Client: My target is a DUF3768 domain-containing protein from Alphaproteobacteria: MISETLTRAEQIARLNDRARQGLDRTALVNFTRACLAEFCSDDTPSGLLAQAEMMKAMRQHAFVNDAHGERDFGQMTFHDTPVWFKIDYYDIDLEYGSEDPADASITRRVITIMLPSDY

The starting binder is a nanobody: QVQLVESGGGMVQPGGSLRLSCAASGFPFPIRIMAWVRRAPGKGPEWVSTISVNGGSTYYADSVKGRFTISRDNAKNTLYLQMNSLKPEDTALYYCARGYSSTPAMTVNGLAYWGQGTQVTVSS

Predicted structure:
């Protein structure tokens, strides 16, 4: 059964995994304008496919050098181009930062897929 | 390895000033909201101030507003707190804190801190 002594970082990381893997129905996923321009420059089905492929890559991302243990920032390569993602924690109304990112009942996660230049 | 190293504390008389510094390493400092948290003797942690990733927005607890100024230098991965008009109530161990995300965090639970802290003692 469940470990009762998870660190706060690991508590947050598990919630981030759920959001990244599409298992958190309240989470939002956004792409920056620069990222869309790089891969989705026209309004075609290929642009939507690229977004879906980037989300799949993020879902499958392996964290090997996660210094904080929160799994909230990843660096991927998509079509030979660096693509990064980060997870931000808002209150339910998306107005301010969450008062406690380890408490899913008061937190809404927002994932941003971006280029390094958006950093 | 992740490090937050606070410095600049000391003993000062009421009305005095101190400037705290925090050297950060081992994480992407420029994409993190940064903050100061303090813990007075016998008290729980208290949020003091938060600064946005680009330094354009600053936030302060009511108890320090107008007296403290938070700033950051993303090129040097360093966070600062200029503390003016210090009062005995400001006596505390001050911690450099990282936001869990780039959104403003104005509560202790929205912040991560794990450095040793730097002691500020304000007494006559």
């Amino acid at each position: 059964m469940i470990s009762e002594t998870l660190t706060r970082a690991e508590q947050i990381a598990r919630l981030n995994d759920r959001a990244r893997q599409g298992l958190d129905r309240t989470a939002l996923v956004n792409f920056t304008r620069a990222c869309l321009a790089e891969f989705c420059s026209d309004d075609t089905p290929s642009g939507l496919l690229a977004q879906a492929e980037m989300m799949k890559a993020m879902r499958q991302h392996a964290f090997v050098n996660d210094a904080h243990g929160e799994r909230d920032f990843g660096q991927m390569t998509f079509h030979d181009t660096p693509v990064w993602f980060k997870i931000d924690y808002y209150d339910i109304d998306l107005e301010y930062g969450s008062e406690d990112p380890a408490d899913a009942s008061i937190t809404r996660r927002v994932i941003t897929i971006m280029l390094p230049s958006d950093y | 390895q992740v490090q937050l190293v606070e410095s600049g504390g000391g003993m000062v008389q009421p009305g005095g000033s101190l400037r705290l510094s925090c050297a950060a390493s081992g994480f992407p400092f420029p994409i993190r909201i940064m903050a100061w948290v303090r813990r007075a003797p016998g008290k729980g942690p208290e949020w003091v101030s938060t600064i946005s990733v680009n330094g354009g927005s600053t936030y302060y607890a009511d108890s320090v507003k107008g007296r403290f100024t938070i700033s950051r230098d993303n090129a040097k991965n360093t966070l600062y707190l200029q503390m003016n008009s210090l009062k005995p109530e400001d006596t505390a161990l001050y911690y450099c804190a990282r936001g869990y995300s780039s959104t403003p965090a104005m509560t202790v639970n929205g912040l991560a801190y794990w450095g040793q802290g730097t002691q500020v003692t304000v007494s006559s």

With each chain numbered sequentially, how does it sit?

Consultant: It has no dependable placement on the target. All structures and binding effects here are computed, not measured, and may be mistaken.

Client: Before I order lysines in place of the binder's Ile31 in CDR1 and Thr107 in CDR3, tell me: do they hurt binding?

Consultant: Yes, predicted binding suffers. Neither design settles into a pose, so contacts cannot explain why. The start remains our template.

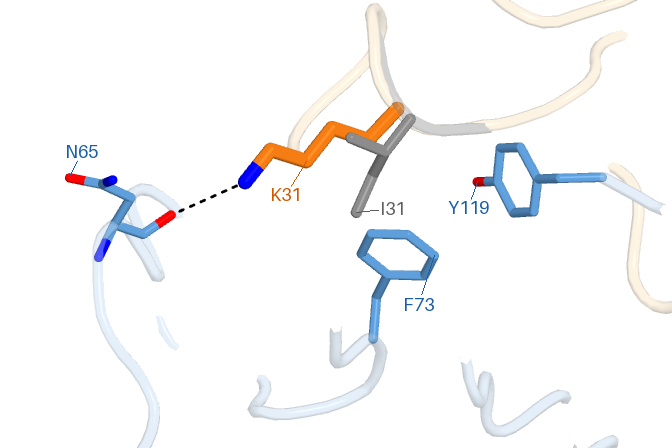
Lysine in place of Ile31, overlaid near target Asn65, Phe73 and Tyr119, with the old side chain gray, the new orange and the target's residues blue. Each close-up shows one of several predicted models, with close polar atoms joined by dashes; the discussion ignores those that don't recur across predictions.

Client: What do valine in place of Ile31 and isoleucine in place of CDR3's Pro104 do to the strength of the complex?

Consultant: They are predicted to strengthen it, and this mutant becomes the template. A pose emerges, with Val31 against target Tyr119. Ile104 rests on target Tyr96 and forms a backbone-to-backbone hydrogen bond with target Gly97. Replacing proline frees a backbone NH, which may allow that pairing, though this mutant alone cannot apportion credit.

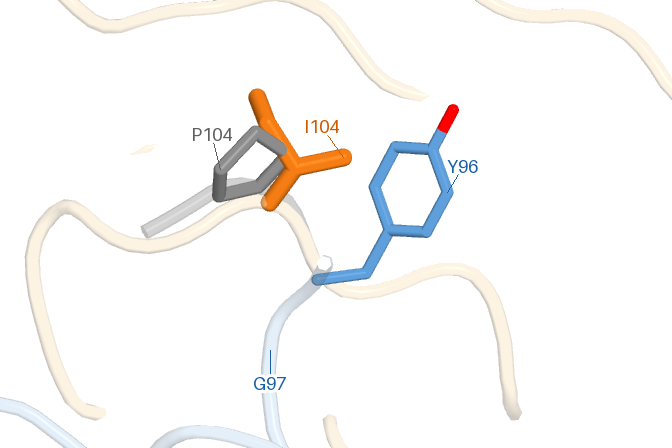
Isoleucine in place of Pro104, beside target Tyr96 and Gly97.

Client: In CDR3, Tyr100 hydrogen-bonds to target Arg8 and lies against it, Ile12, Glu70, Tyr89 and Pro101. Thr103 touches target Asp88 and Tyr90 and bonds to Tyr89's backbone. Which binds more tightly, the template or a mutant with tryptophan in place of Tyr100 and valine in place of Thr103?

Consultant: The mutant, by a wide predicted margin, so both mutations are kept. Trp100 covers the same five residues without the hydrogen bond, while Val103 meets target Asp88, Tyr90, Tyr96 and Gly97. Binder Ser101 switches its hydrogen bond from target Asp88 to Tyr89's backbone, and binder Pro28 and Pro30 gain contacts. A broader ring and a nonpolar valine probably fit well enough together to outweigh several lost hydrogen bonds.

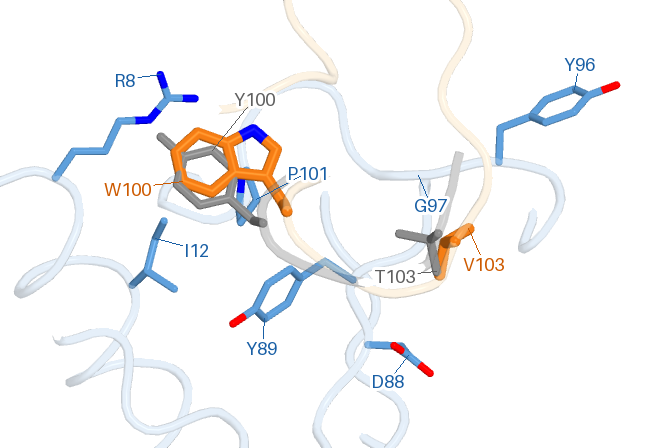
Tryptophan in place of Tyr100 and valine in place of Thr103, among target Arg8, Ile12, Asp88, Tyr89 and Tyr96.

Client: Thr107 touches and hydrogen-bonds to target Glu99. Is serine in its place, with tyrosine back in place of Trp100, likely to hurt the interaction?

Consultant: Yes, it is expected to, and the template stays. Tyr100 regains its bond to target Arg8 but covers fewer residues, Ser107 keeps only the hydrogen bond, and binder Arg32 lets go of target His68 and Glu70. Reduced packing is a plausible cause.

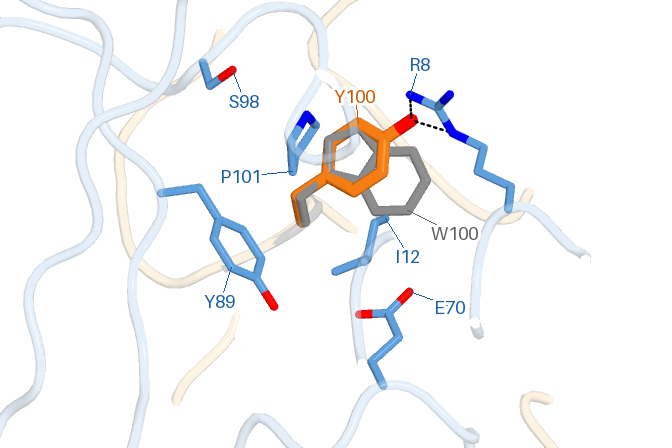
Tyrosine in place of Trp100, among target Arg8, Ile12, Glu70, Tyr89 and Pro101.

Client: Any binding penalty from tyrosine in place of Val31, which leans on target Tyr119, plus histidine in place of Thr107, the partner of target Glu99?

Consultant: Yes, a large predicted penalty. The mutant cannot be placed reliably, so crowding by the larger rings is only a guess.

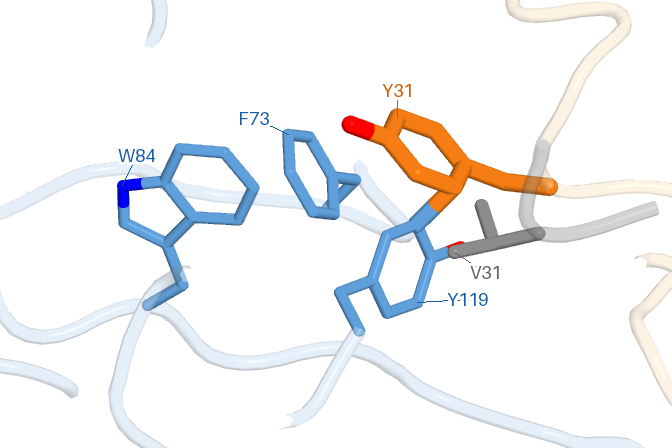
Tyrosine in place of Val31, near target Phe73, Trp84 and Tyr119.

Client: In CDR1, Phe27 rests on target His68, while Arg32 hydrogen-bonds to that histidine and forms salt bridges with target Glu70 and Asp72. Do aspartates in place of Phe27 and Arg32 undermine what the template does well?

Consultant: Yes, severely in the predictions, and no clear pose remains. The added negative charges probably repel this acidic patch, and an aromatic contact is removed too.

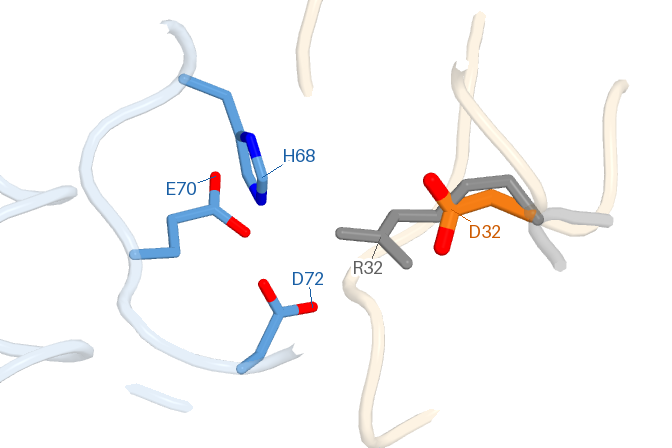
Aspartate in place of Arg32, laid onto the template's pose beside target His68, Glu70 and Asp72.

Client: Val31 touches target Tyr119, and CDR3's Gly110 only grazes target Ser98 and Glu99. Before I order phenylalanine in place of Val31 with lysine in place of Gly110, do they hurt binding?

Consultant: Yes, modelled binding suffers badly. Phe31 reaches target Phe73, Trp84, Lys86, Met114 and Tyr119, and Lys110 meets target Glu99. However, binder Val2 leaves target His68, and Ile104 loses its hold on target Tyr96 and Gly97. Extra bulk at either site may pry the rest of the interface loose.

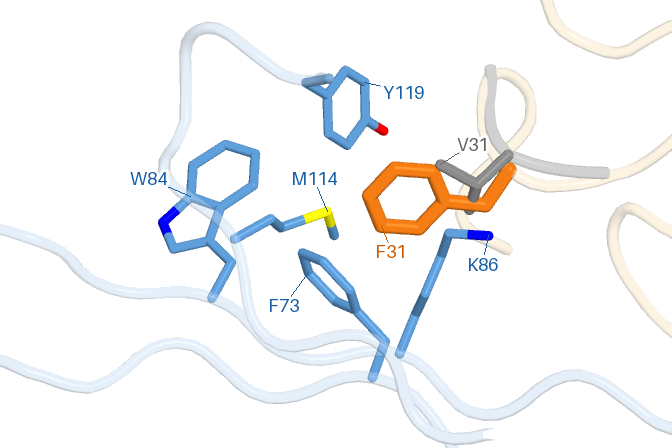
Phenylalanine in place of Val31, among target Phe73, Trp84, Lys86, Met114 and Tyr119.

Client: What does tyrosine in place of Arg32 do to the complex's strength, given the arginine's two salt bridges?

Consultant: Nothing notable is predicted, so the template keeps arginine. Tyr32 hydrogen-bonds to target His68 and Asp72, and binder Tyr113 picks up target Glu70. Those bonds seem to compensate for the missing charge.

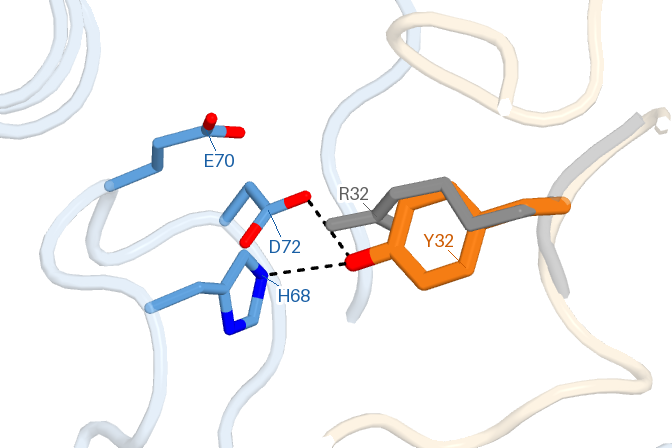
Tyrosine in place of Arg32, beside target His68, Glu70 and Asp72.

Client: CDR1's Pro28 sits against target His68 and Phe73, and Val31 against target Tyr119. Compare the template with valine in place of Pro28 plus isoleucine in place of Val31: which binds more tightly?

Consultant: Neither; their computed binding is about equal, and the template stands. Both new residues touch target Phe73 and Tyr119, but position 28 loses target His68, and Arg32 its bridge to target Glu70. Gains and losses may cancel.

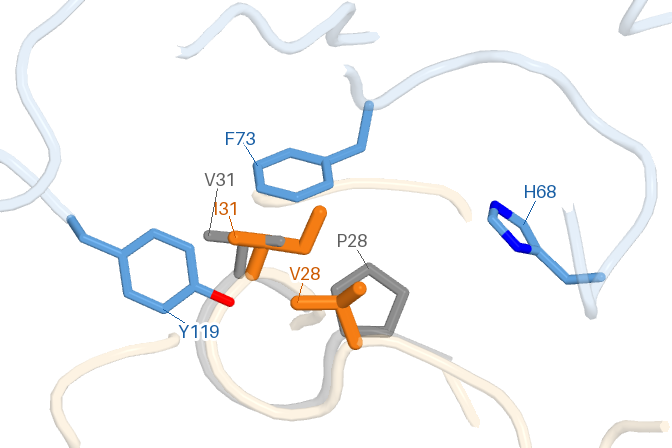
Valine in place of Pro28 and isoleucine in place of Val31, near target His68, Phe73 and Tyr119.

Client: CDR3's Arg98 forms a salt bridge with target Glu70. Is lysine in its place likely to hurt?

Consultant: Yes, the predicted loss is large. Lys98 makes no lasting contact, binder Val2 and Phe27 leave target His68, and Arg32 also loses target Glu70. Charge alone seems insufficient: arginine's reach and broad hydrogen-bonding tip may steady this whole region.

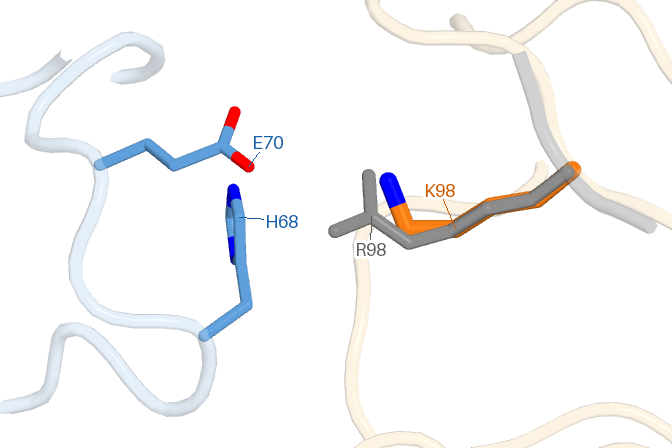
Lysine in place of Arg98, near target His68 and Glu70.

Client: In CDR3, Ser102 hydrogen-bonds to target Lys86 and Asp88, and Val103 nestles among target Asp88, Tyr90, Tyr96 and Gly97. Any penalty from tyrosine in place of Ser102 and histidine in place of Val103?

Consultant: Yes, a heavy one is predicted. The binder adopts a different pose, with Tyr102 at target Glu70, Tyr89 and Pro101, and His103 at target His68 and Glu70. The original site probably cannot accommodate the pair of rings.

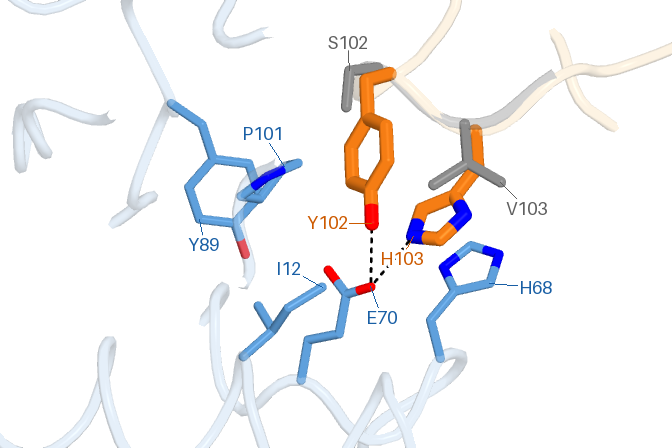
Tyrosine in place of Ser102 and histidine in place of Val103, with the template overlaid, near target His68, Glu70, Tyr89 and Pro101.

Client: CDR3's Ser101 lies against target Asp88 and Tyr89, bonding to the latter's backbone, and Arg32 holds target His68, Glu70 and Asp72. Do arginine in place of Ser101 and leucine in place of Arg32 undermine the template?

Consultant: Yes, predicted binding falls sharply, and the pose becomes uncertain. Leucine cannot make the polar bonds that arginine or tyrosine makes at 32, and arginine may be too long at 101. Either could be responsible.

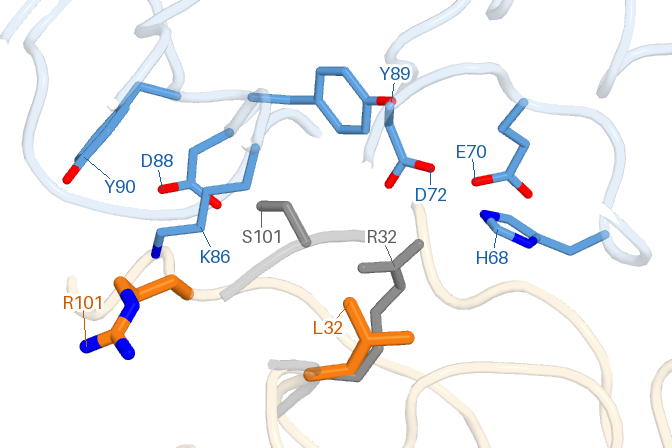
Arginine in place of Ser101 and leucine in place of Arg32, laid onto the template's pose near target His68, Glu70, Asp72, Asp88 and Tyr89.

Client: Before I order isoleucine alone in place of Val31, which touches just target Tyr119, does it hurt binding?

Consultant: No, it is predicted to help, and this becomes the template. Ile31, the starting residue, reaches target Phe73 and Lys86 as well as Tyr119, so one extra carbon apparently fills spare room. This suggests that Val28 offset the benefit earlier, and that Ile104 drove the gain when paired with Val31.

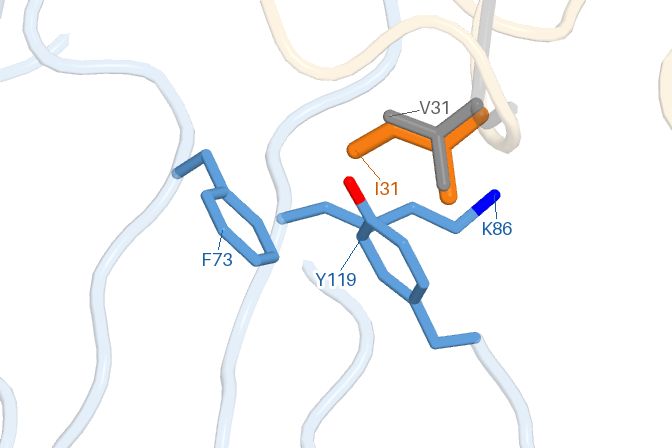
Isoleucine in place of Val31, among target Phe73, Lys86 and Tyr119.

Client: Ser101 bonds to target Tyr89's backbone, and Thr107 to target Glu99. What do glycine in place of Ser101 and serine in place of Thr107 do to the complex?

Consultant: They weaken it greatly, as modelled. Gly101 only brushes target Asp88, Ser107 has no stable partner, binder Ile104 and Met106 leave target Tyr96, and the backbone bond to target Gly97 goes. Glycine may make the loop too flexible, but Ser107 could contribute.

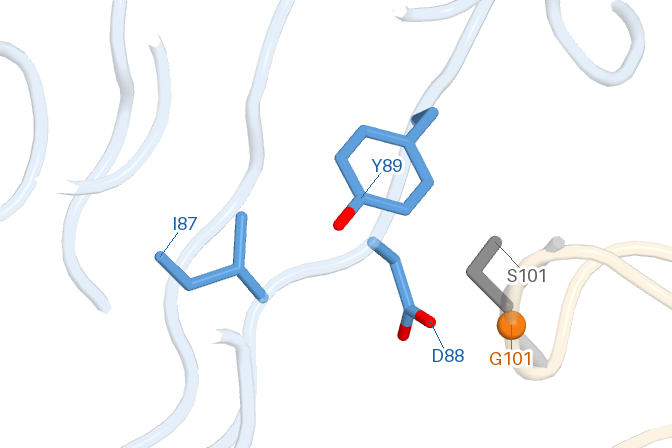
Glycine in place of Ser101, beside target Ile87, Asp88 and Tyr89.

Client: CDR3's Asn109 makes only glancing contact with target Glu99. Which binds more tightly, the template or a mutant with aspartate in place of Asn109?

Consultant: The template, by prediction. Asp109 sits against target Glu99, and the two negative charges probably repel.

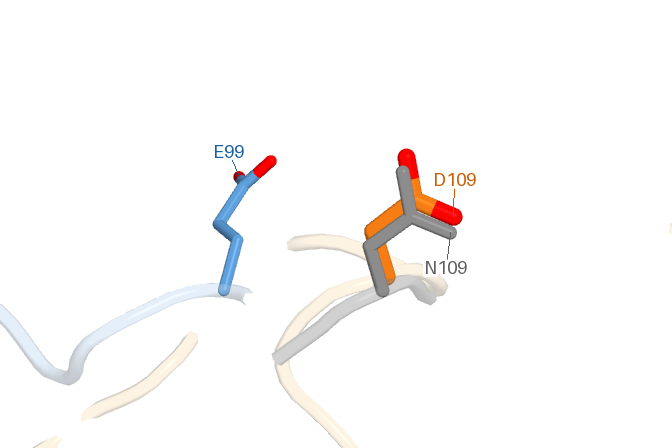
Aspartate in place of Asn109, beside target Glu99.

Client: Which design ranks highest overall?

Consultant: The one with tryptophan in place of Tyr100, valine in place of Thr103 and isoleucine in place of Pro104, retaining Ile31. It has a confidently modelled interface and far better predicted binding than the start: QVQLVESGGGMVQPGGSLRLSCAASGFPFPIRIMAWVRRAPGKGPEWVSTISVNGGSTYYADSVKGRFTISRDNAKNTLYLQMNSLKPEDTALYYCARGWSSVIAMTVNGLAYWGQGTQVTVSS

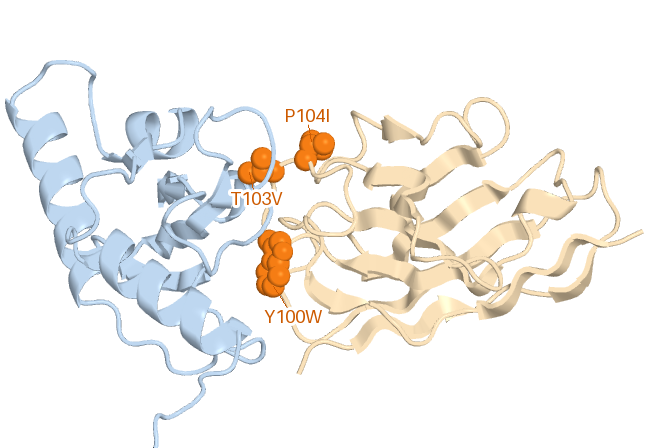
The whole complex, with the target pale blue, the binder pale orange and the side chains that differ from the start as orange spheres.

Client: What does this target want from a binder?

Consultant: The predictions favor a CDR3 that combines nonpolar packing with hydrogen bonds to the target's backbone. Trp100 spreads over target Arg8, Ile12, Tyr89 and Pro101, while Val103, Ile104 and Met106 gather around target Tyr96. Small, polar Ser101 and Ser102 bond to the target strand from Lys86 to Tyr89, and Thr107 to target Glu99. Position 98 calls for arginine to hold target Glu70.

In CDR1, they favor Phe27 and Pro28 against target His68, a medium-sized aliphatic residue at 31, preferably isoleucine, and a hydrogen-bonding arginine or tyrosine at 32.

They disfavor lysine at 98 and acidic residues facing target Glu70, Asp72 or Glu99. Aromatic rings at 31, bulky residues at 101 to 103 and glycine at 101 also look risky, though that evidence comes only from paired mutations.